# Mutating a minibinder against a DUF4426 domain-containing protein

The target was a DUF4426 domain-containing protein from Gammaproteobacteria.

Target sequence: MPQAQPAEASSVTVNGYSVHFSAQSTDQLPTEVARQYNIVRSKNRAMLNVSIISEATGESGTGSVEVKTVNLTGQLKTVTMRKIQEQDAVYYIGEIPVANSETLVFDITITPDNSDEPIEVRFKRQFYTN

Starting binder sequence: DVTYEFTFFPWIVDGEKKYVYQEREFRGGNVTIRSKLVTPREAFVDLIEIAREFGEEGLEAARESIDAEMRRLAEEAIRLAR

Here is the predicted structure of the unmutated complex.
């Protein structure tokens, strides 16, 4: 009998901000989305999404988003994040090459524009390219 | 055992808000992902079906979505599925 599991941790709330994050293979994006945002669809690429939400306003916020990824063998993969702003939505995306069964540990440092305190997020995700 | 995770991520596509719906199937250490692009109305139908089959646990990601509309739809779907 199939069961649902809780989603992997996808947000933290710190100092009046909610930071939401996810990572997935780019071949899972619908063609329309990938084309619109100039993302190469591939089983060997992952996309990281990060969003900052102000708890006071409920609106998307801006800030700096810096990402370091390390695989379980210690290999560093640098991720360049870019901002997407569409209407009221603001989010940050970055793409990373991945190998089959590779697990990446994401270390994300977010500093909202109106804050001097960085928010640290760490999570891991395993990718499958076969 | 097989388990599932369901996510809805908002995107603006050609000036309209839509969601990338993803169903992740976890089986013996393997993950299979299905994805589709859905309108908010289609997302609501999917949320109701998930709530009915998997309960509130199936909607955890939607309840914590960055998108306020998705959060509202998830809560309403839970109420309708009861």
């Amino acid at each position: 009998m199939p069961q649902a599991q809780p989603a992997e941790a996808s947000s933290v709330t710190v100092n009046g901000y909610s930071v939401h994050f996810s990572a997935q293979s780019t071949d899972q994006l619908p063609t329309e989305v990938a084309r619109q945002y100039n993302i190469v669809r591939s089983k060997n690429r992952a996309m990281l999404n990060v969003s900052i939400i102000s708890e006071a306003t409920g609106e998307s916020g801006t800030g700096s988003v810096e990402v370091k990824t390390v695989n379980l063998t210690g290999q560093l993969k640098t991720v360049t994040m870019r901002k997407i702003q569409e209407q009221d939505a603001v989010y940050y995306i970055g793409e990373i090459p991945v190998a089959n069964s590779e697990t990446l540990v994401f270390d994300i440092t977010i500093t909202p524009d109106n804050s001097d305190e960085p928010i640290e997020v760490r999570f891991k995700r395993q990718f499958y390219t076969n | 055992d097989v388990t599932y995770e369901f996510t809805f991520f908002p995107w603006i596509v050609d000036g309209e808000k839509k969601y990338v719906y993803q169903e992740r199937e976890f089986r013996g250490g393997n993950v299979t992902i299905r994805s589709k692009l859905v309108t908010p109305r289609e997302a609501f139908v999917d949320l109701i079906e998930i709530a009915r089959e998997f309960g509130e646990e199936g909607l955890e990601a939607a309840r914590e979505s960055i998108d306020a509309e998705m959060r509202r739809l998830a809560e309403e779907a839970i109420r309708l599925a009861r």

All structures and binding outcomes here were computed predictions, not experimental measurements.

## 1. F9K and G15Q

The starting binder served as the first template, the design to beat. Its F9, in strand 1, rested on target N49, and its loop residue G15 hydrogen-bonded through the backbone to target Q87. Together, F9K and G15Q were predicted to impair binding.

The mutant could not be placed reliably on the target, so contacts offered no explanation, and neither mutation could be blamed alone.

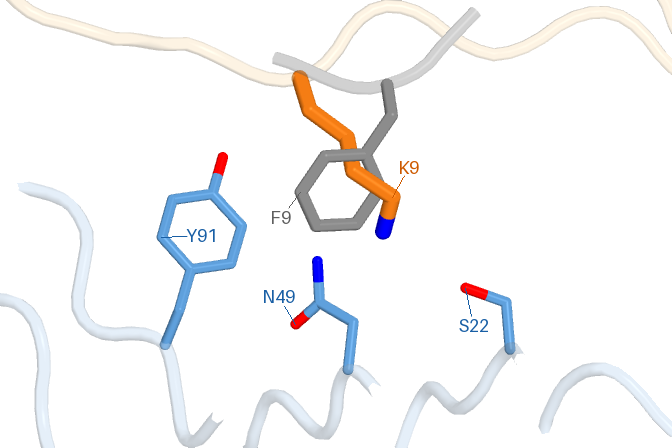
F9K near target S22, N49 and Y91, with the old side chain gray, the new one orange and target residues blue. In every panel, a dashed line is a polar contact in that particular model; some don't hold up in repeat predictions, and the text doesn't count them.

## 2. W11F

Binder W11, in strand 1, lay against target V33, Y37 and M47. The W11F mutant, set against the template, was predicted to be a roughly equivalent binder.

Phenylalanine reached the same residues, although the backbone hydrogen bond from binder I12 to target Q36 disappeared. A smaller aromatic ring apparently sufficed for this hydrophobic patch. The template kept W11.

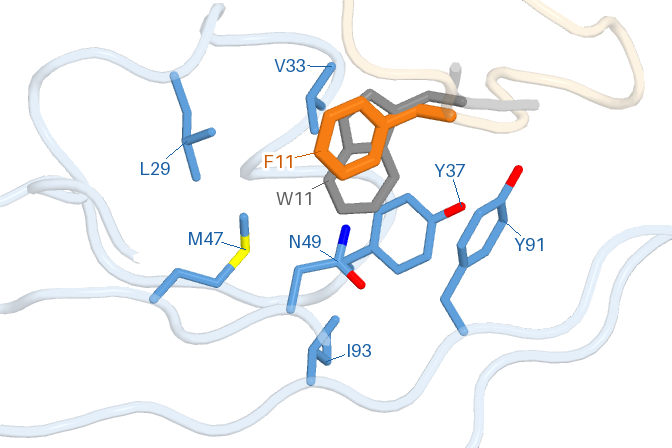
W11F among target L29, V33, Y37, M47, N49, Y91 and I93.

## 3. F9T and V20K

Binder F9 touched target N49, while binder V20, in strand 2, sat on target P30. Introducing F9T and V20K gave a large decline in predicted binding.

No trustworthy arrangement of the complex emerged. A charged lysine may have suited the nonpolar proline ring poorly, but its effect could not be separated from the threonine's.

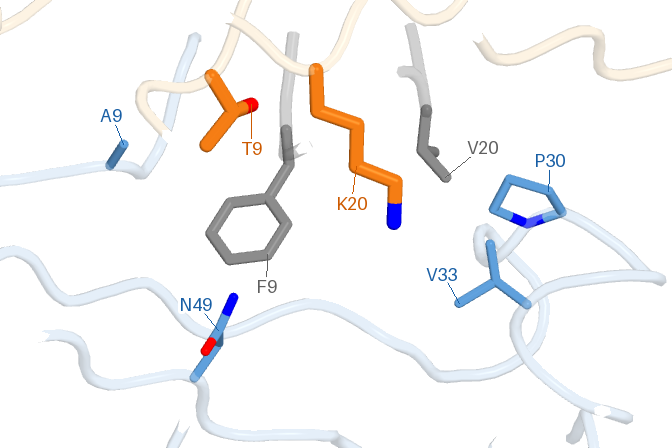
F9T and V20K with target A9, P30, V33 and N49.

## 4. F9P

Proline next replaced the binder's F9 ring beside target N49. When F9P was introduced, the computed verdict for binding was essentially no change.

The binder shifted, and its P9 met target N49 and Y91. New contacts, including binder P10 on target A89, may have offset the hydrogen bonds that strand 1 lost to target Q3, E8 and Q36. Position 9 seemed not to need an aromatic ring. The template stayed as it was.

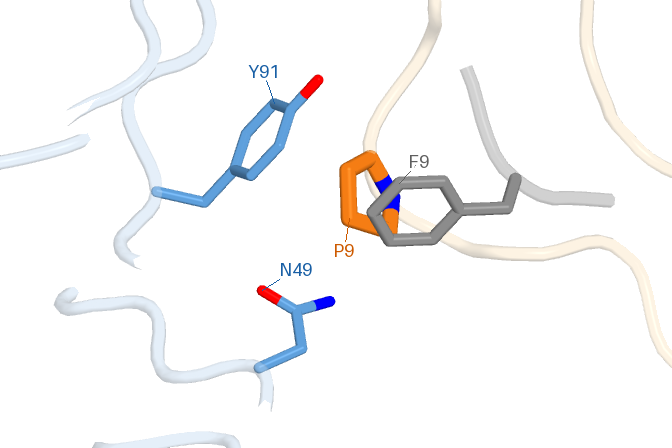
F9P beside target N49 and Y91, with the old binder laid onto the new pose.

## 5. I66Y

Binder I66, in a loop, covered H20, S51 and I53 on the target's strands. Under I66Y, predicted affinity for the target held steady.

Tyrosine covered the same residues, suggesting that the site had room for a larger side chain but did not reward bulk alone. The mutation was not kept.

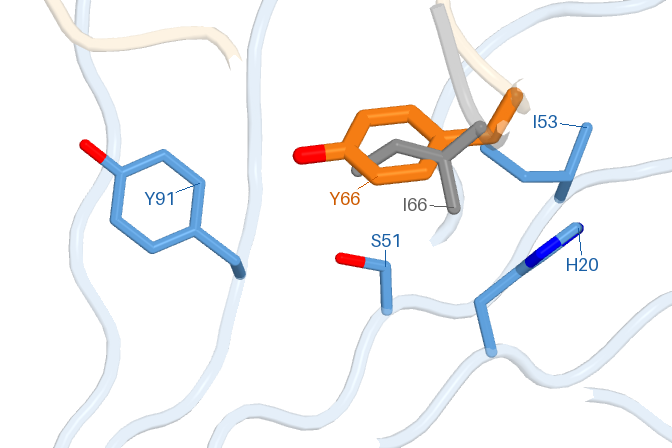
I66Y against target H20, S51, I53 and Y91.

## 6. I33V and I66R

Binder I33, in strand 3, leaned on target Q28, and binder I66 on target H20, S51 and I53. The combination of I33V and I66R was predicted to improve binding.

Valine preserved the contact with target Q28. Arginine lay against target H20, S51 and Y91 and hydrogen-bonded to S51. Its long stem and polar tip plausibly suited this partly polar surface, though the valine may also have contributed. This mutant became the template.

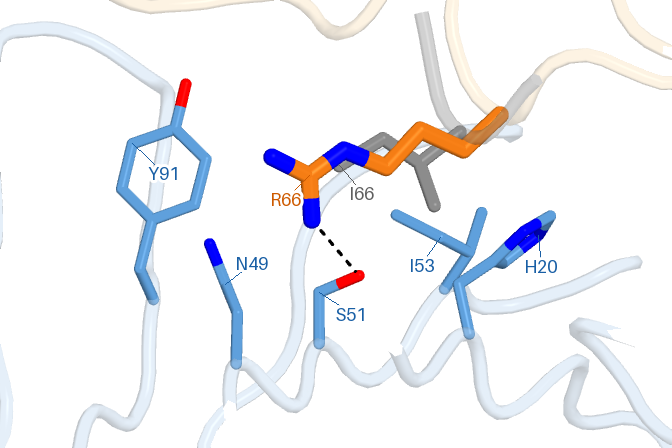
I66R with target H20, N49, S51, I53 and Y91.

## 7. Y4I and V31P

Binder Y4, in strand 1, touched target P2 and paired its backbone with those of target Q3 and Q5. Binder loop residue V31 had no lasting contact in this template. The mutant carrying Y4I and V31P was modelled as a stronger binder than the template.

Isoleucine retained the tyrosine's contacts, and binder V2 joined it on target P2. Binder P31 and its neighbour N30 both settled against target Y128. Proline may have stiffened the loop, and isoleucine generally favors strands, but neither was tested alone. Both were carried forward.

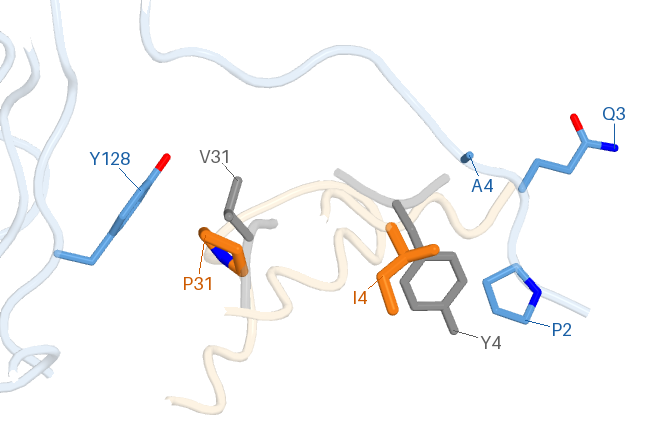
Y4I and V31P with target P2, Q3, A4 and Y128.

## 8. F9E

Binder F9 still rested on target N49. Introducing a negative charge there with F9E brought an improvement in predicted binding.

Glutamate made no persistent contact with the target, so the contacts did not explain the gain. Packing against target N49 appeared dispensable. The template took up F9E.

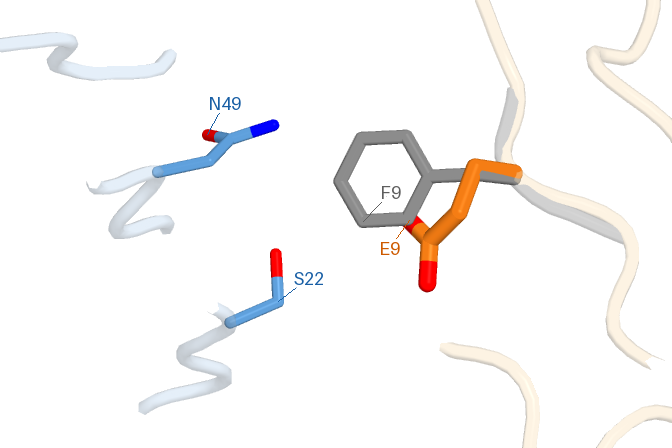
F9E near target S22 and N49.

## 9. L37K and E53H

Binder L37, in strand 3, lay across target P30 and E32, and binder E53, in helix 1, touched target M1. With L37K and E53H introduced, the computed verdict for binding was severe impairment.

Lysine formed a salt bridge with target E32 but gave up the leucine's packing, while histidine stayed on target M1. Binder F54 also left target P2, and binder R66 left target S51. An exposed salt bridge may have been poor compensation for nonpolar contact, although E53H could have shared the blame.

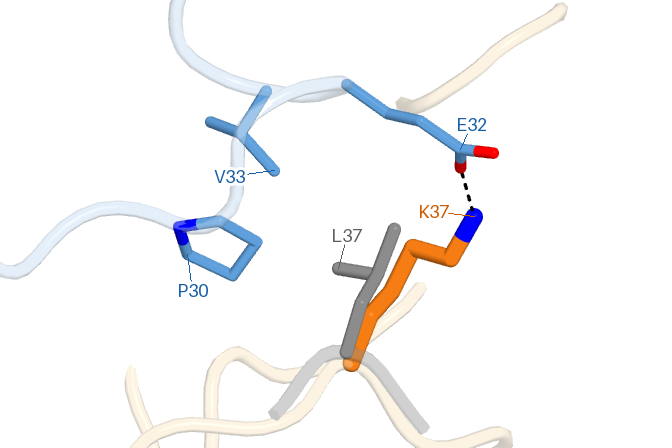
L37K beside target P30, E32 and V33.

## 10. V2Y

Binder V2, in the N-terminal loop, touched target P2 and shared a backbone hydrogen bond with target Q3. Under V2Y, expected affinity stayed about level.

Tyrosine did the same, and binder F54 regained a contact with target Q3. The position probably tolerated the swap because its hydrogen bond came from the main chain. The template kept valine.

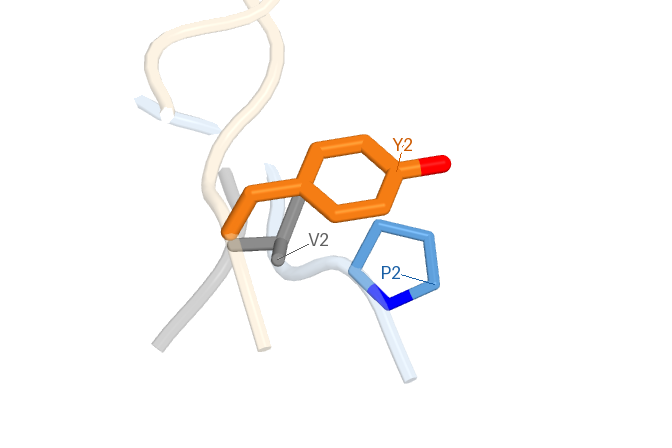
V2Y next to target P2.

## 11. I4T and V13H

In strand 1, binder I4 sat on target P2 and paired with the backbone of target Q3 and Q5, while binder V13 only grazed target E32, V33 and Q36. Together, I4T and V13H were predicted to impair binding severely.

Threonine kept the backbone pairing, but both it and binder V2 lost target P2. Histidine leaned on target E32, while binder W11 lost target M47 and binder I12 its backbone bond to target Y37. Either a polar residue at position 4 or crowding at position 13 could have been responsible.

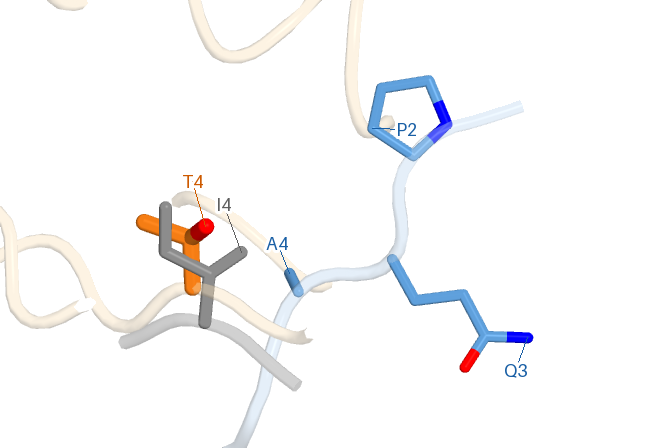
I4T alongside target P2, Q3 and A4.

## 12. W11L and A61E

In this template, binder W11 touched target V33, Y37, M47 and Y91, and binder A61, in helix 2, just brushed target A7. Set against the template, the mutant with W11L and A61E was a weaker binder in the prediction.

Leucine held the rest of the patch but missed target M47, and glutamate found no stable partner. Since phenylalanine had reached that methionine and been tolerated in an earlier template, an aromatic ring likely filled the site better, though A61E confounded the comparison.

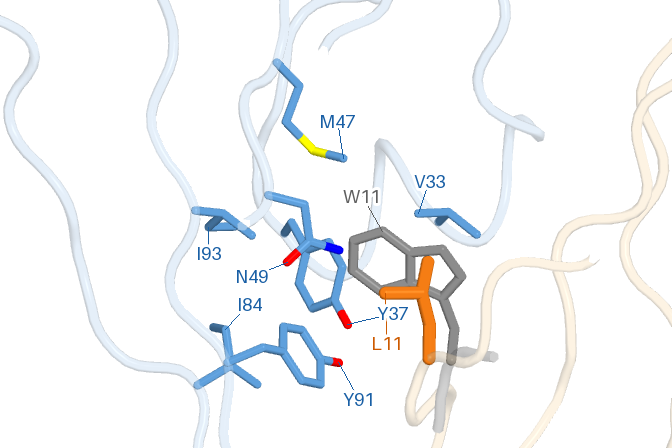
W11L among target V33, Y37, M47, N49, I84, Y91 and I93.

## 13. V33I and R66I

Binder V33 touched target Q28, and binder R66 now lay on target H20, S51 and I53. Restoring the starting residues with V33I and R66I produced a decline in computed binding.

Binder I33 still met target Q28, but binder R24 lost its hydrogen bond there. Binder I66 reached target H20 and I53 without S51. New hydrogen bonds from strand 1 to target N49 and Y91 apparently did not compensate. The result supported the valine and arginine as a pair, again without separating them.

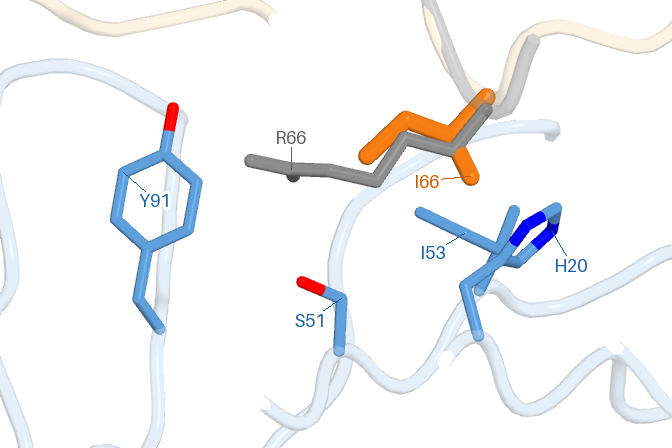
R66I against target H20, S51, I53 and Y91.

## 14. V33N

Asparagine replaced binder V33, which had rested on target Q28. With V33N alone, the predicted verdict for binding was impairment.

Asparagine both touched and hydrogen-bonded to target Q28, but binder Q22 and R24 lost their own bonds to that residue. The new amide probably disturbed an existing network that the small, nonpolar valine had left intact.

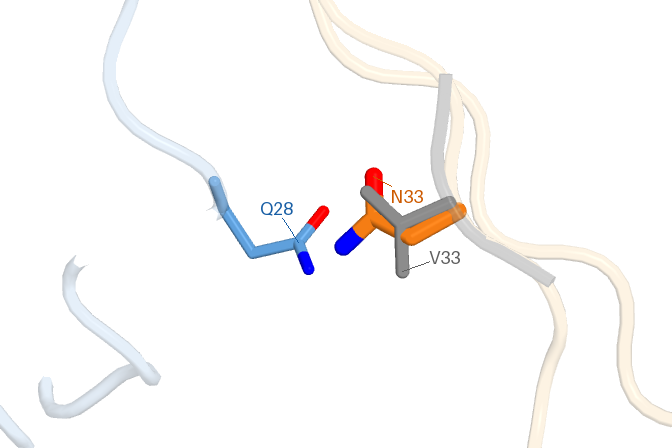
V33N beside target Q28.

## 15. E23I and R66F

Binder E23, in strand 2, had no regular partner on the target, whereas binder R66 spanned target H20, S51 and I53. Under E23I and R66F, modelled affinity went down.

Isoleucine likewise found no partner, and phenylalanine merely skimmed target H20. Binder T3 also lost its hydrogen bond to target Q5. Loss of the arginine's contacts seemed the likelier cause, though an indirect effect of E23I remained possible.

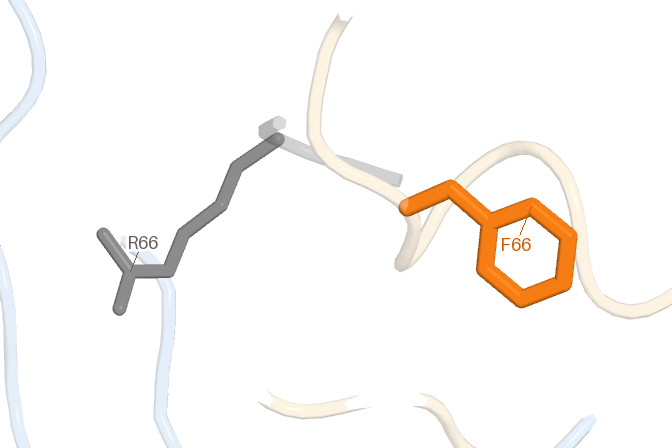
R66F, with the old binder laid onto the new pose and no target residue near enough to draw.

## 16. T3Q and V13S

Binder T3, in strand 1, touched and hydrogen-bonded to target Q5, while binder V13 lightly met target E32, V33 and Q36. Combining T3Q with V13S was predicted to weaken binding.

Glutamine stayed against target Q5 without the hydrogen bond. Serine bonded to target Q36, but binder W11 traded target M47 and Y91 for E32 and Q36, and binder I12 lost its bond to target Y37. The mutant containing V13H had shown similar losses, hinting that valine helped seat this part of the strand, though neither replacement was made alone.

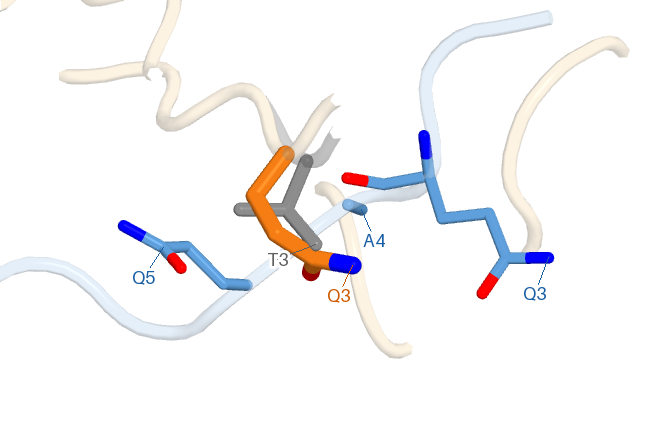
T3Q alongside target Q3, A4 and Q5.

## 17. D14N and E64H

Binder loop residue D14 hydrogen-bonded through its backbone to target Q36, and binder E64, in helix 2, scarcely reached target H20. The mutant with D14N and E64H was predicted to bind about as well as the template.

Asparagine kept the backbone bond, and histidine remained at the margin of target H20. Neither original side chain seemed to contribute much. The template was unchanged.

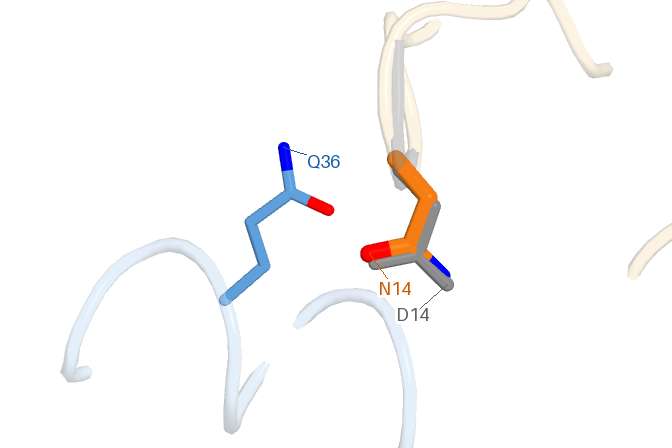
D14N next to target Q36.

## 18. Q22G and S35D

Binder Q22, in strand 2, and binder S35, in strand 3, both hydrogen-bonded to the backbone of target Q28, and the glutamine also bonded to target Q24. Introducing Q22G and S35D led to a steep decline in predicted binding.

Glycine made no lasting contact and aspartate hardly reached target Q28, so these bonds vanished. Glycine has no side chain and tends to destabilize strands, while charged aspartate cannot donate a hydrogen bond as serine's hydroxyl can. Either or both could have explained the loss.

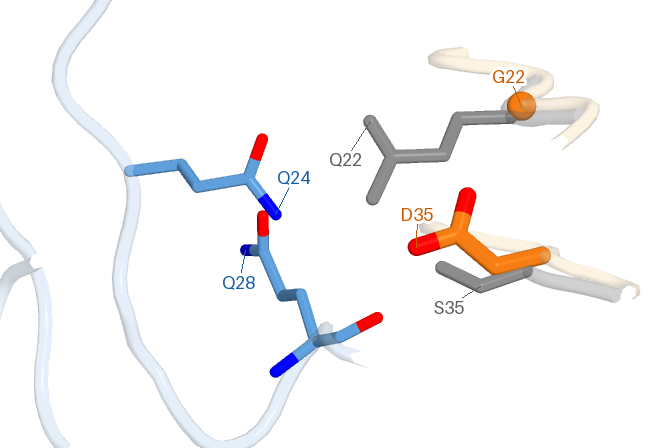
Q22G and S35D with target Q24 and Q28.

## 19. V2I and E64D

Binder V2 touched target P2 and paired with the backbone of target Q3, while binder E64 sat at the fringe of target H20. When V2I and E64D were introduced, the computed verdict for binding was little or no change.

Isoleucine reproduced the valine's contacts, and aspartate hydrogen-bonded to target S11. That peripheral bond may have offered little over bonding to water. Neither mutation was kept.

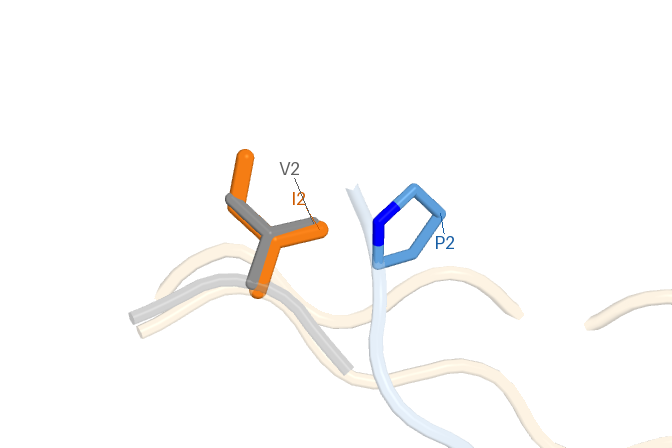
V2I next to target P2.

## What the predictions favored

The best design overall was mutant 8, which carried Y4I, F9E, V31P, I33V and I66R. It was predicted to bind far better than the starting binder, with a confidently modelled interface.

Final binder sequence: DVTIEFTFEPWIVDGEKKYVYQEREFRGGNPTVRSKLVTPREAFVDLIEIAREFGEEGLEAARESRDAEMRRLAEEAIRLAR

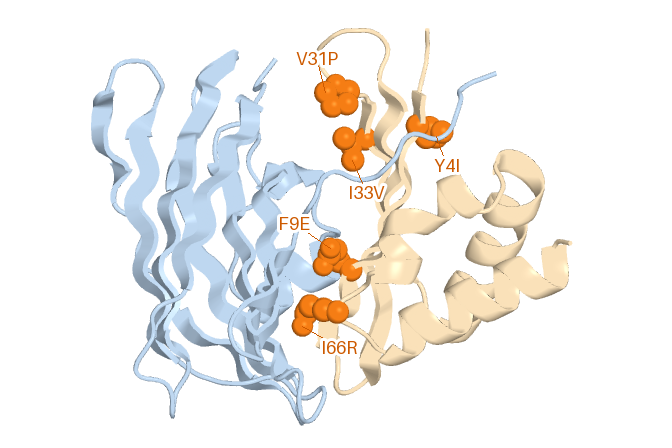
The whole final complex, with the target pale blue, the binder pale orange and side chains that differ from the start as orange spheres.

Along the target's N-terminal segment, the predictions favored backbone pairing through binder positions 2 and 4, with a hydrophobic isoleucine at 4 against target P2 and a threonine at 3 bonding to target Q5. Further along the strand, they favored glutamate at 9, an aromatic ring at 11 reaching target V33, Y37 and M47, and valine at 13, beside the backbone bonds of binder I12.

Around target Q28, they favored hydrogen-bond donors at binder positions 22, 24 and 35, with a small nonpolar residue at 33. Target P30 appeared best served by the hydrophobic binder residues V20 and L37, target Y128 by a proline at binder position 31, and target H20, S51 and I53 by an arginine at binder position 66. Many of these preferences were inferred from paired mutations. Binder positions 2, 14 and 64 tolerated the replacements tried.

The predictions argued against lysine facing target P30, polar residues at binder positions 4, 13 and 33, and removal of the donors at 22 and 35. A new hydrogen bond or salt bridge was not favored when it came at the cost of existing packing or an established bonding network.